Q: The target is the Nudix hydrolase domain of the Saccharomyces cerevisiae m7GpppN-mRNA hydrolase: KSIPVRGAAIFNENLSKILLVQGTESDSWSFPRGKISKDENDIDCCIREVKEEIGFDLTDYIDDNQFIERNIQGKNYKIFLISGVSEVFNFKPQVRNEIDKIEWFDFKKISKTMYKSNIKYYLINSMM

The starting design is a 66-residue minibinder: MTRREQLVIKFALAATIIFLAMDFLEDALRSPSRDDREIRRLFRAMVRNSRRMTRFIRLIFEEDAQ

Co-folded model of the target and the binder:
């Protein structure tokens, strides 16, 4: 029913930073990810979506046994855990008008980003 | 697996839940058929996992300071 989503949580070489993306019409940061295409398996989907969104080929990094999987309201998400990716690689979207920013976040920046998002959703939730 | 690697995996689990909940909420809030109970449930999960994530980040910093 809902098309499954595959993506990647990408860590640098010393596990101190995670790579996040921001879409062209969003102020939210998230994992590179996307919906499975016809006849595509989980690994192929993750590799394709990450290549499209950040220009990096996960083929030699992805492990079929290292992922976090969750169902949220009938939508299946699987996020592969990737490590050892160089910070100096020149990440660039390969498709137009989908991804505006690609940045490495250390743990402090992640905390600040999540705090701002929690305030946003708290305000929305209180209006309901 | 090292202690630090275990903590990073726990951080990743909490962070993943937050990011996926945010992804769903962005779509759900634009939908005319949204379910307020499910939205509140996701918001509570975001708050809970934000606290977990903050704790694991602190523990990672403490591990690095040794």
């Amino acid at each position: 029913k809902s098309i499954p989503v595959r993506g990647a949580a990408i860590f640098n070489e010393n596990l101190s930073k995670i790579l996040l993306v921001q879409g062209t019409e969003s102020d939210s940061w998230s994992f590179p990810r996307g919906k499975i295409s016809k006849d595509e398996n989980d690994i192929d989907c993750c590799i394709r979506e990450v290549k499209e969104e950040i220009g990096f080929d996960l083929t030699d990094y992805i492990d079929d046994n290292q992922f976090i999987e969750r169902n949220i309201q009938g939508k299946n998400y699987k996020i592969f855990l990737i490590s050892g990716v160089s910070e100096v690689f020149n990440f660039k979207p390969q498709v137009r008008n989908e991804i505006d920013k690609i940045e490495w976040f250390d743990f402090k920046k992640i905390s600040k980003t999540m705090y701002k998002s929690n305030i946003k959703y708290y305000l929305i939730n209180s209006m309901m | 697996m090292t202690r630090r690697e275990q903590l990073v995996i726990k951080f990743a689990l909490a962070a993943t839940i937050i990011f996926l909940a945010m992804d769903f909420l962005e779509d759900a809030l634009r939908s005319p058929s949204r379910d307020d109970r499910e939205i509140r449930r996701l918001f509570r999960a975001m708050v809970r996992n934000s606290r977990r994530m903050t704790r694991f980040i602190r523990l990672i910093f403490e591990e690095d300071a040794q």

How does it sit?

A: None of these binders has been made or tested, so every structure and outcome is a prediction. The binder's first helix lays hydrophobic side chains against target Phe11, Phe31, Ile68 and Ile79, while its Asp23 forms a salt bridge with target Arg33. The second helix runs along target Phe107, Met114, Tyr121 and Met128. Each variant is compared with the incumbent, the best design so far.

Q: What do the binder swaps p.Phe43Met and p.Met53Val do together?

A: The variant is predicted to bind more weakly, so the start stays. On the second helix, binder Phe43 rests against target Tyr121, Tyr122 and Asn125, and methionine loses Tyr122. Binder Val53 keeps target Met114 but no longer reaches Ile110. Thinner packing at either site could be responsible.

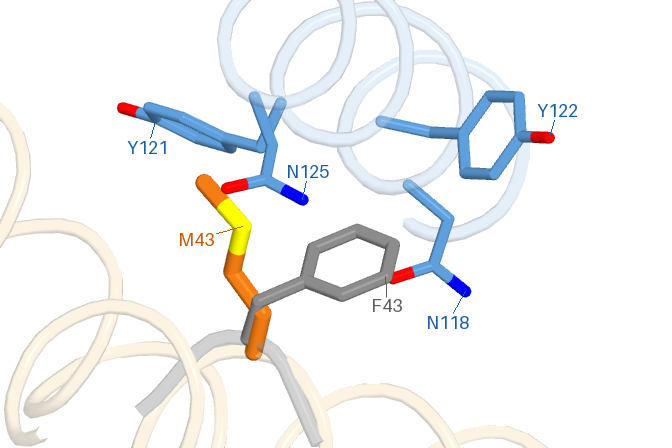
The p.Phe43Met swap, with the old side chain gray, the new one orange, and target Asn118, Tyr121, Tyr122 and Asn125 blue. Here and below, any dashes link polar atoms that lie close in one sampled model; a bond that most other predictions lack is treated as absent in the text.

Q: How about p.Leu20Asp with p.Met22Gln, on the first helix?

A: The modelled interface deteriorates sharply, and the pair is dropped. Binder Leu20 lies against target Tyr77 and Ile79; aspartate loses Ile79, meets Ile72 and pairs with Arg33. Binder Gln22 trades methionine's packing against target Ser117 and Tyr121 for hydrogen bonds to Ser117 and the Trp29 backbone. A charge in hydrophobic surroundings may cost more than its salt bridge repays, though the swaps are not separated here.

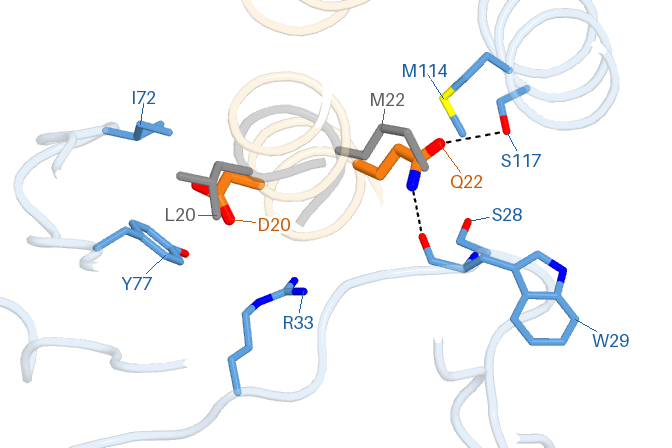
The p.Leu20Asp and p.Met22Gln swaps among target Trp29, Arg33, Ile72, Tyr77 and Ser117.

Q: And p.Phe24Ile with p.Met53Tyr?

A: This variant is predicted to bind far more weakly and is set aside. Binder Ile24 keeps phenylalanine's contacts with target Ile72 and Gln73 and adds Tyr77. Binder Tyr53 loses target Ile110 while hydrogen-bonding to Asn118 and the Tyr115 backbone. Contacts shift along the first helix too, so the bulky tyrosine may disturb the seating, but either swap could be at fault.

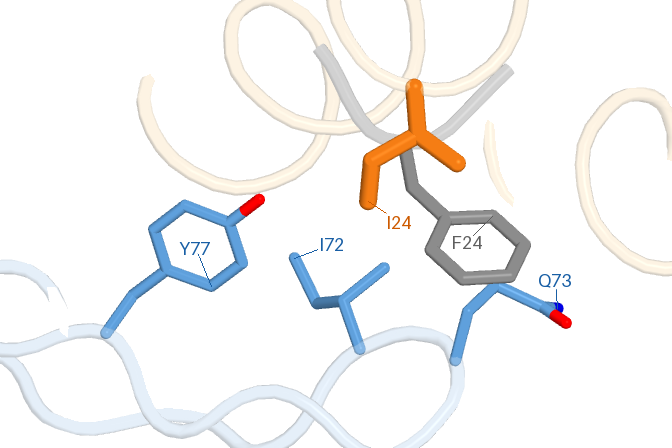
The p.Phe24Ile swap beside target Ile72, Gln73 and Tyr77.

Q: What does p.Asp23Ile do alone?

A: The modelled interface deteriorates badly, so aspartate stays. Binder Asp23 pairs with target Arg33 and hydrogen-bonds to Tyr77, and an isoleucine side chain can do neither. The variant has no reliably predicted placement, which suggests that this polar site anchors the binder.

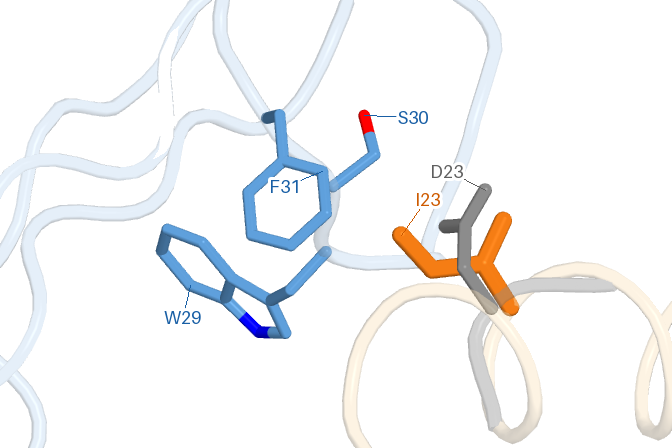
The p.Asp23Ile swap near target Trp29, Ser30 and Phe31, with the old binder laid onto the new pose.

Q: What about p.Asp23Trp with p.Phe43Trp?

A: It is predicted to bind much more weakly, leaving the start as incumbent. The binder docks differently: its Trp23 lies against target Ser30, Phe31, Arg33 and Tyr77 with no salt bridge, and its Trp43 moves from the target's tyrosine pair to Met114, Ile119, Lys120 and Leu123. Losing aspartate probably matters again, though added bulk may contribute.

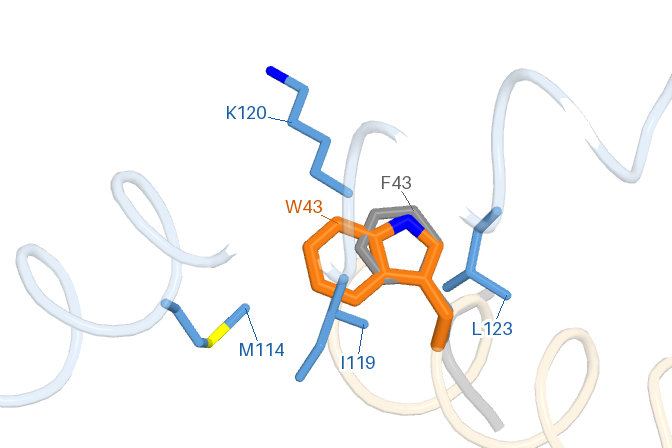
The p.Phe43Trp swap near target Met114, Ile119, Lys120 and Leu123, with the old binder overlaid on the new pose.

Q: How does p.Met22Gln fare with p.Glu38Val?

A: The modelled interface improves, and this variant becomes the incumbent. Binder Gln22 again hydrogen-bonds to target Ser117 and the Trp29 backbone, now while retaining Tyr121. Its amide can satisfy polar groups that methionine merely covers. On the second helix, binder Val38 touches target Gln73, as glutamate does. Neither swap earns sole credit, but the result points to Asp20 as the likelier culprit in the earlier glutamine variant.

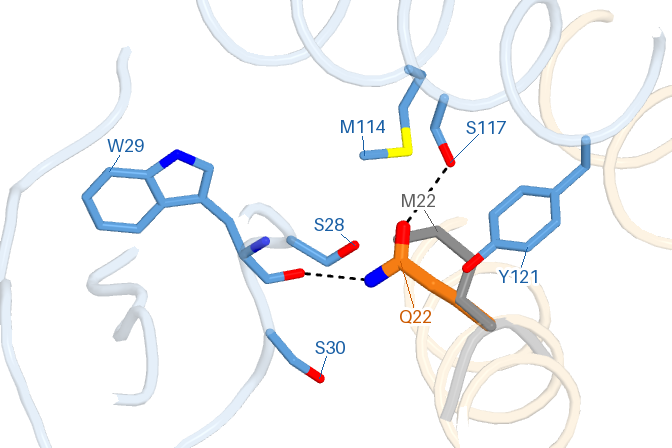
The p.Met22Gln swap amid target Trp29, Ser117 and Tyr121.

Q: From there, what follows from p.Thr16Ile and p.Arg34Gly?

A: The pair is predicted to bind more weakly and is not kept. On the first helix, binder Ile16 meets the same target residues as threonine: Phe31, Ile68 and Ile79. In the binder's loop, Gly34 gives up arginine's contact with target Met128, and binder Asp36 loses it too. A looser loop or crowding at position 16 could explain this.

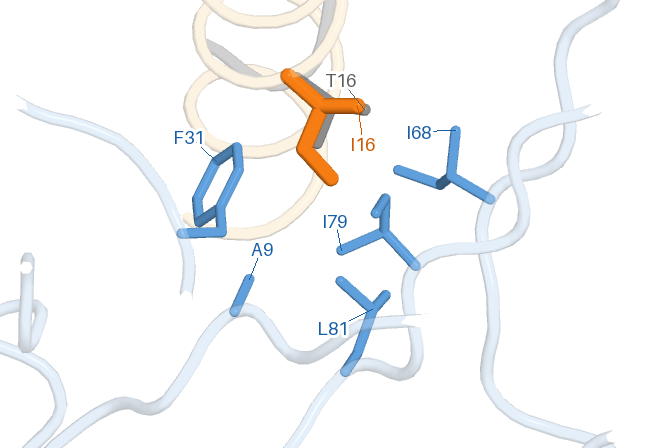
The p.Thr16Ile swap facing target Phe31, Ile68 and Ile79.

Q: And p.Ser50Met, on the second helix?

A: Predicted binding is essentially unchanged, so serine stays. Binder Ser50 hydrogen-bonds to target Asn118, whereas methionine leans on Asn118 and Met114. The new packing may simply offset the lost bond.

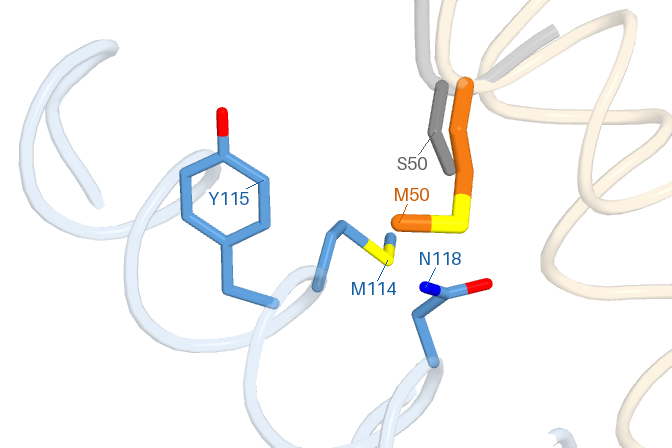
The p.Ser50Met swap beside target Met114, Tyr115 and Asn118.

Q: What if p.Thr16Ile comes with p.Phe43Ala?

A: The modelled interface deteriorates, and the incumbent holds. Binder Ile16 adds target Ala9 to threonine's contacts, while binder Ala43 keeps target Tyr121 but loses Tyr122. A methyl group is probably a poor substitute for a ring against tyrosines, although isoleucine features in another losing pair and may share the blame.

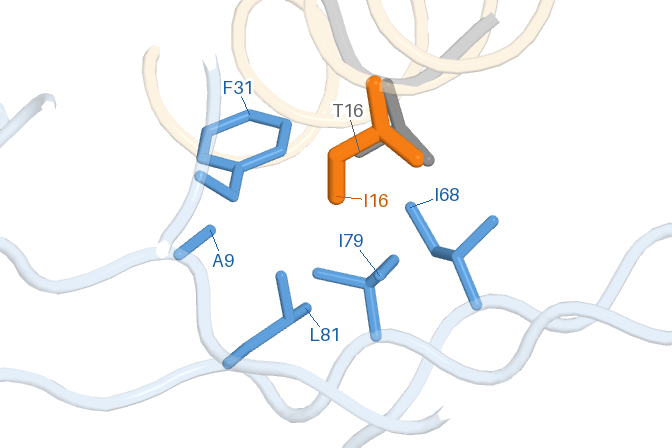
The p.Thr16Ile swap with target Ala9, Phe31, Ile68 and Ile79.

Q: What does p.Leu25Tyr do on the first helix?

A: The modelled interface holds level, and leucine is retained. Either side chain rests on target Tyr121, so the ring seems to add little. Elsewhere, binder Val47 gains target Tyr122, while binder Gln22 loses target Ser117 and Tyr121.

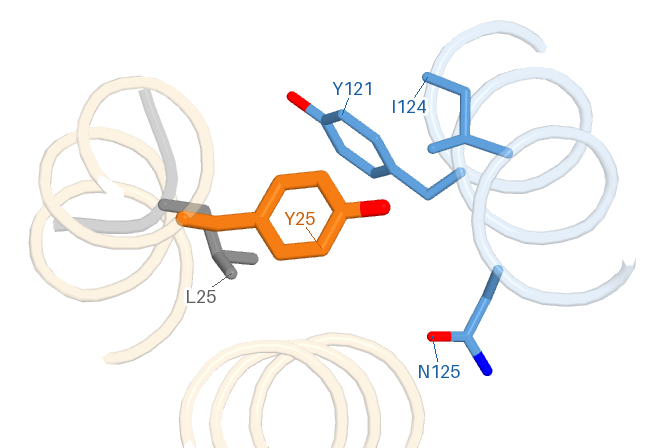
The p.Leu25Tyr swap near target Tyr121, Ile124 and Asn125.

Q: And p.Met46Arg on the second?

A: It is predicted to bind about as tightly as the incumbent, which stays. Binder Arg46 preserves methionine's contact with target Tyr121 and adds hydrogen bonds to Ser117 and Asn118. Binder Gln22 meanwhile loses its own bond to target Ser117, so the gain may be only an exchange of partners.

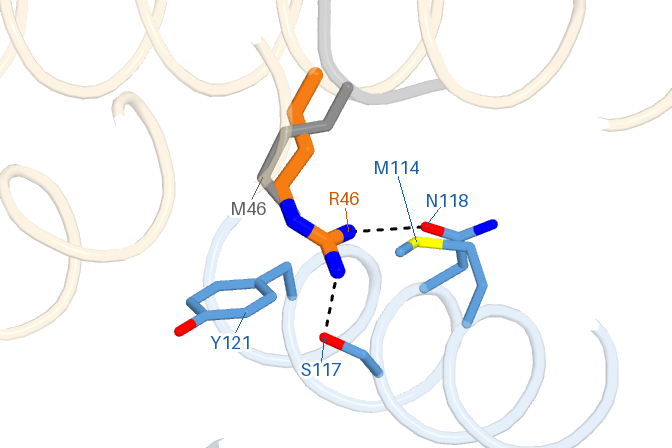
The p.Met46Arg swap alongside target Ser117, Asn118 and Tyr121.

Q: How does p.Ile18Phe compare?

A: This variant is predicted to bind more tightly and takes over as incumbent. Both side chains reach from the binder's first helix to target Met114. An aromatic face often suits methionine's polarizable sulfur, which may be the advantage, but the contacts alone do not explain it.

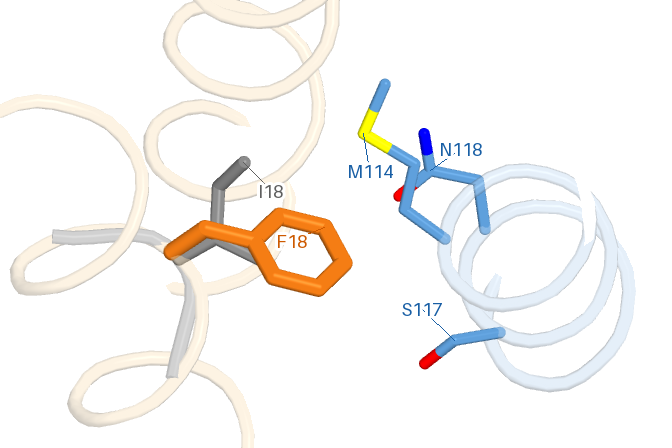
The p.Ile18Phe swap next to target Met114, Ser117 and Asn118.

Q: What about p.Thr16Val with p.Phe24Ala?

A: The modelled interface improves, and both swaps carry forward. Binder Val16 keeps target Phe31, Ile68 and Ile79, replacing threonine's hydroxyl with a methyl. That plausibly suits a hydrophobic pocket without isoleucine's extra bulk. The incumbent's Phe24 covers target Ile72, Gln73, Lys75 and Tyr77, whereas alanine only grazes Ile72 and Gln73. The ring appears dispensable, but which swap supplies the gain is unresolved.

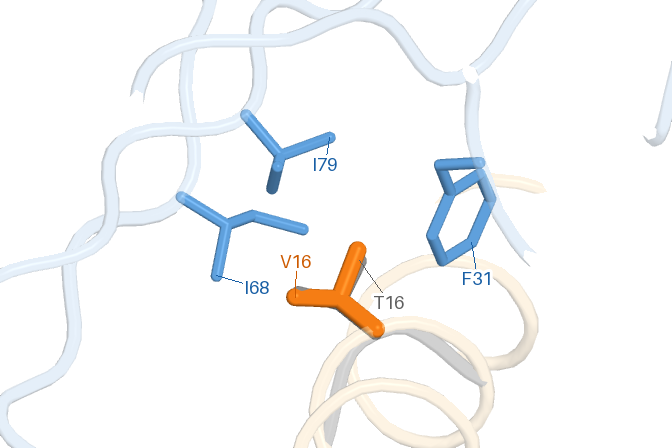
The p.Thr16Val swap against target Phe31, Ile68 and Ile79.

Q: And p.Met53Ala?

A: Predicted binding hardly moves, so methionine remains. In this incumbent, binder Met53 touches target Met114 but no longer Ile110, and alanine keeps the Met114 contact. The long side chain seems unnecessary here.

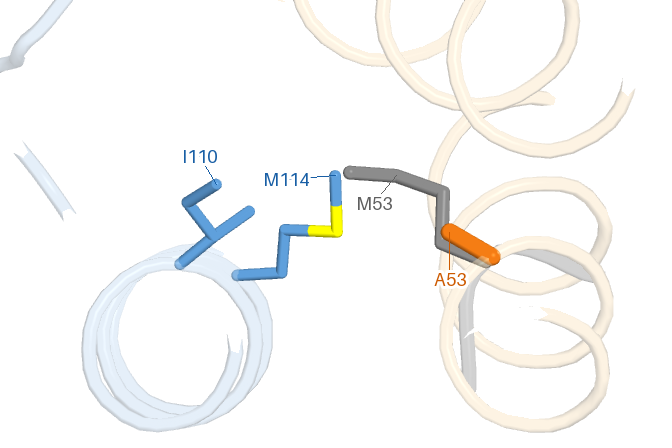
The p.Met53Ala swap near target Ile110 and Met114.

Q: Which design comes out best overall?

A: The one carrying p.Thr16Val, p.Ile18Phe, p.Met22Gln, p.Phe24Ala and p.Glu38Val. It is predicted to bind far more tightly than the start, with a confidently modelled interface. Its sequence is: MTRREQLVIKFALAAVIFFLAQDALEDALRSPSRDDRVIRRLFRAMVRNSRRMTRFIRLIFEEDAQ

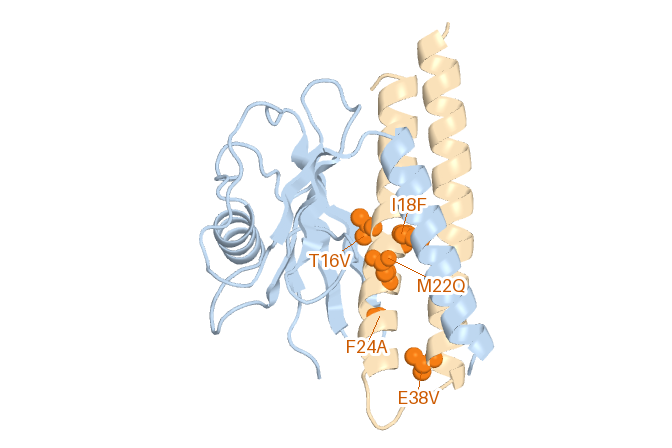
The whole final complex, with the target pale blue, the binder pale orange and side chains that differ from the start as orange spheres.

Q: So what does this target want from a binder?

A: The predictions favor a hydrophobic face surrounding a few well-placed polar groups. Single swaps give the clearest support to binder Asp23, an acid for target Arg33, and binder Phe18, a ring for target Met114. Paired swaps suggest a compact nonpolar side chain at binder position 16, leucine at 20, a hydrogen-bonding amide at 22, and phenylalanine at 43 against target Tyr121 and Tyr122. Binder Phe11, Phe19 and Phe61 also meet target aromatics, though no variant probes them.

Binder positions 24 and 53 can be small, 38 accepts valine, and the larger side chains tried at 25, 46 and 50 bring no predicted benefit. Above all, the predictions disfavor a hydrophobic replacement for Asp23. Less certainly, they argue against an acid at binder position 20, isoleucine at 16, tyrosine at 53 and glycine at 34.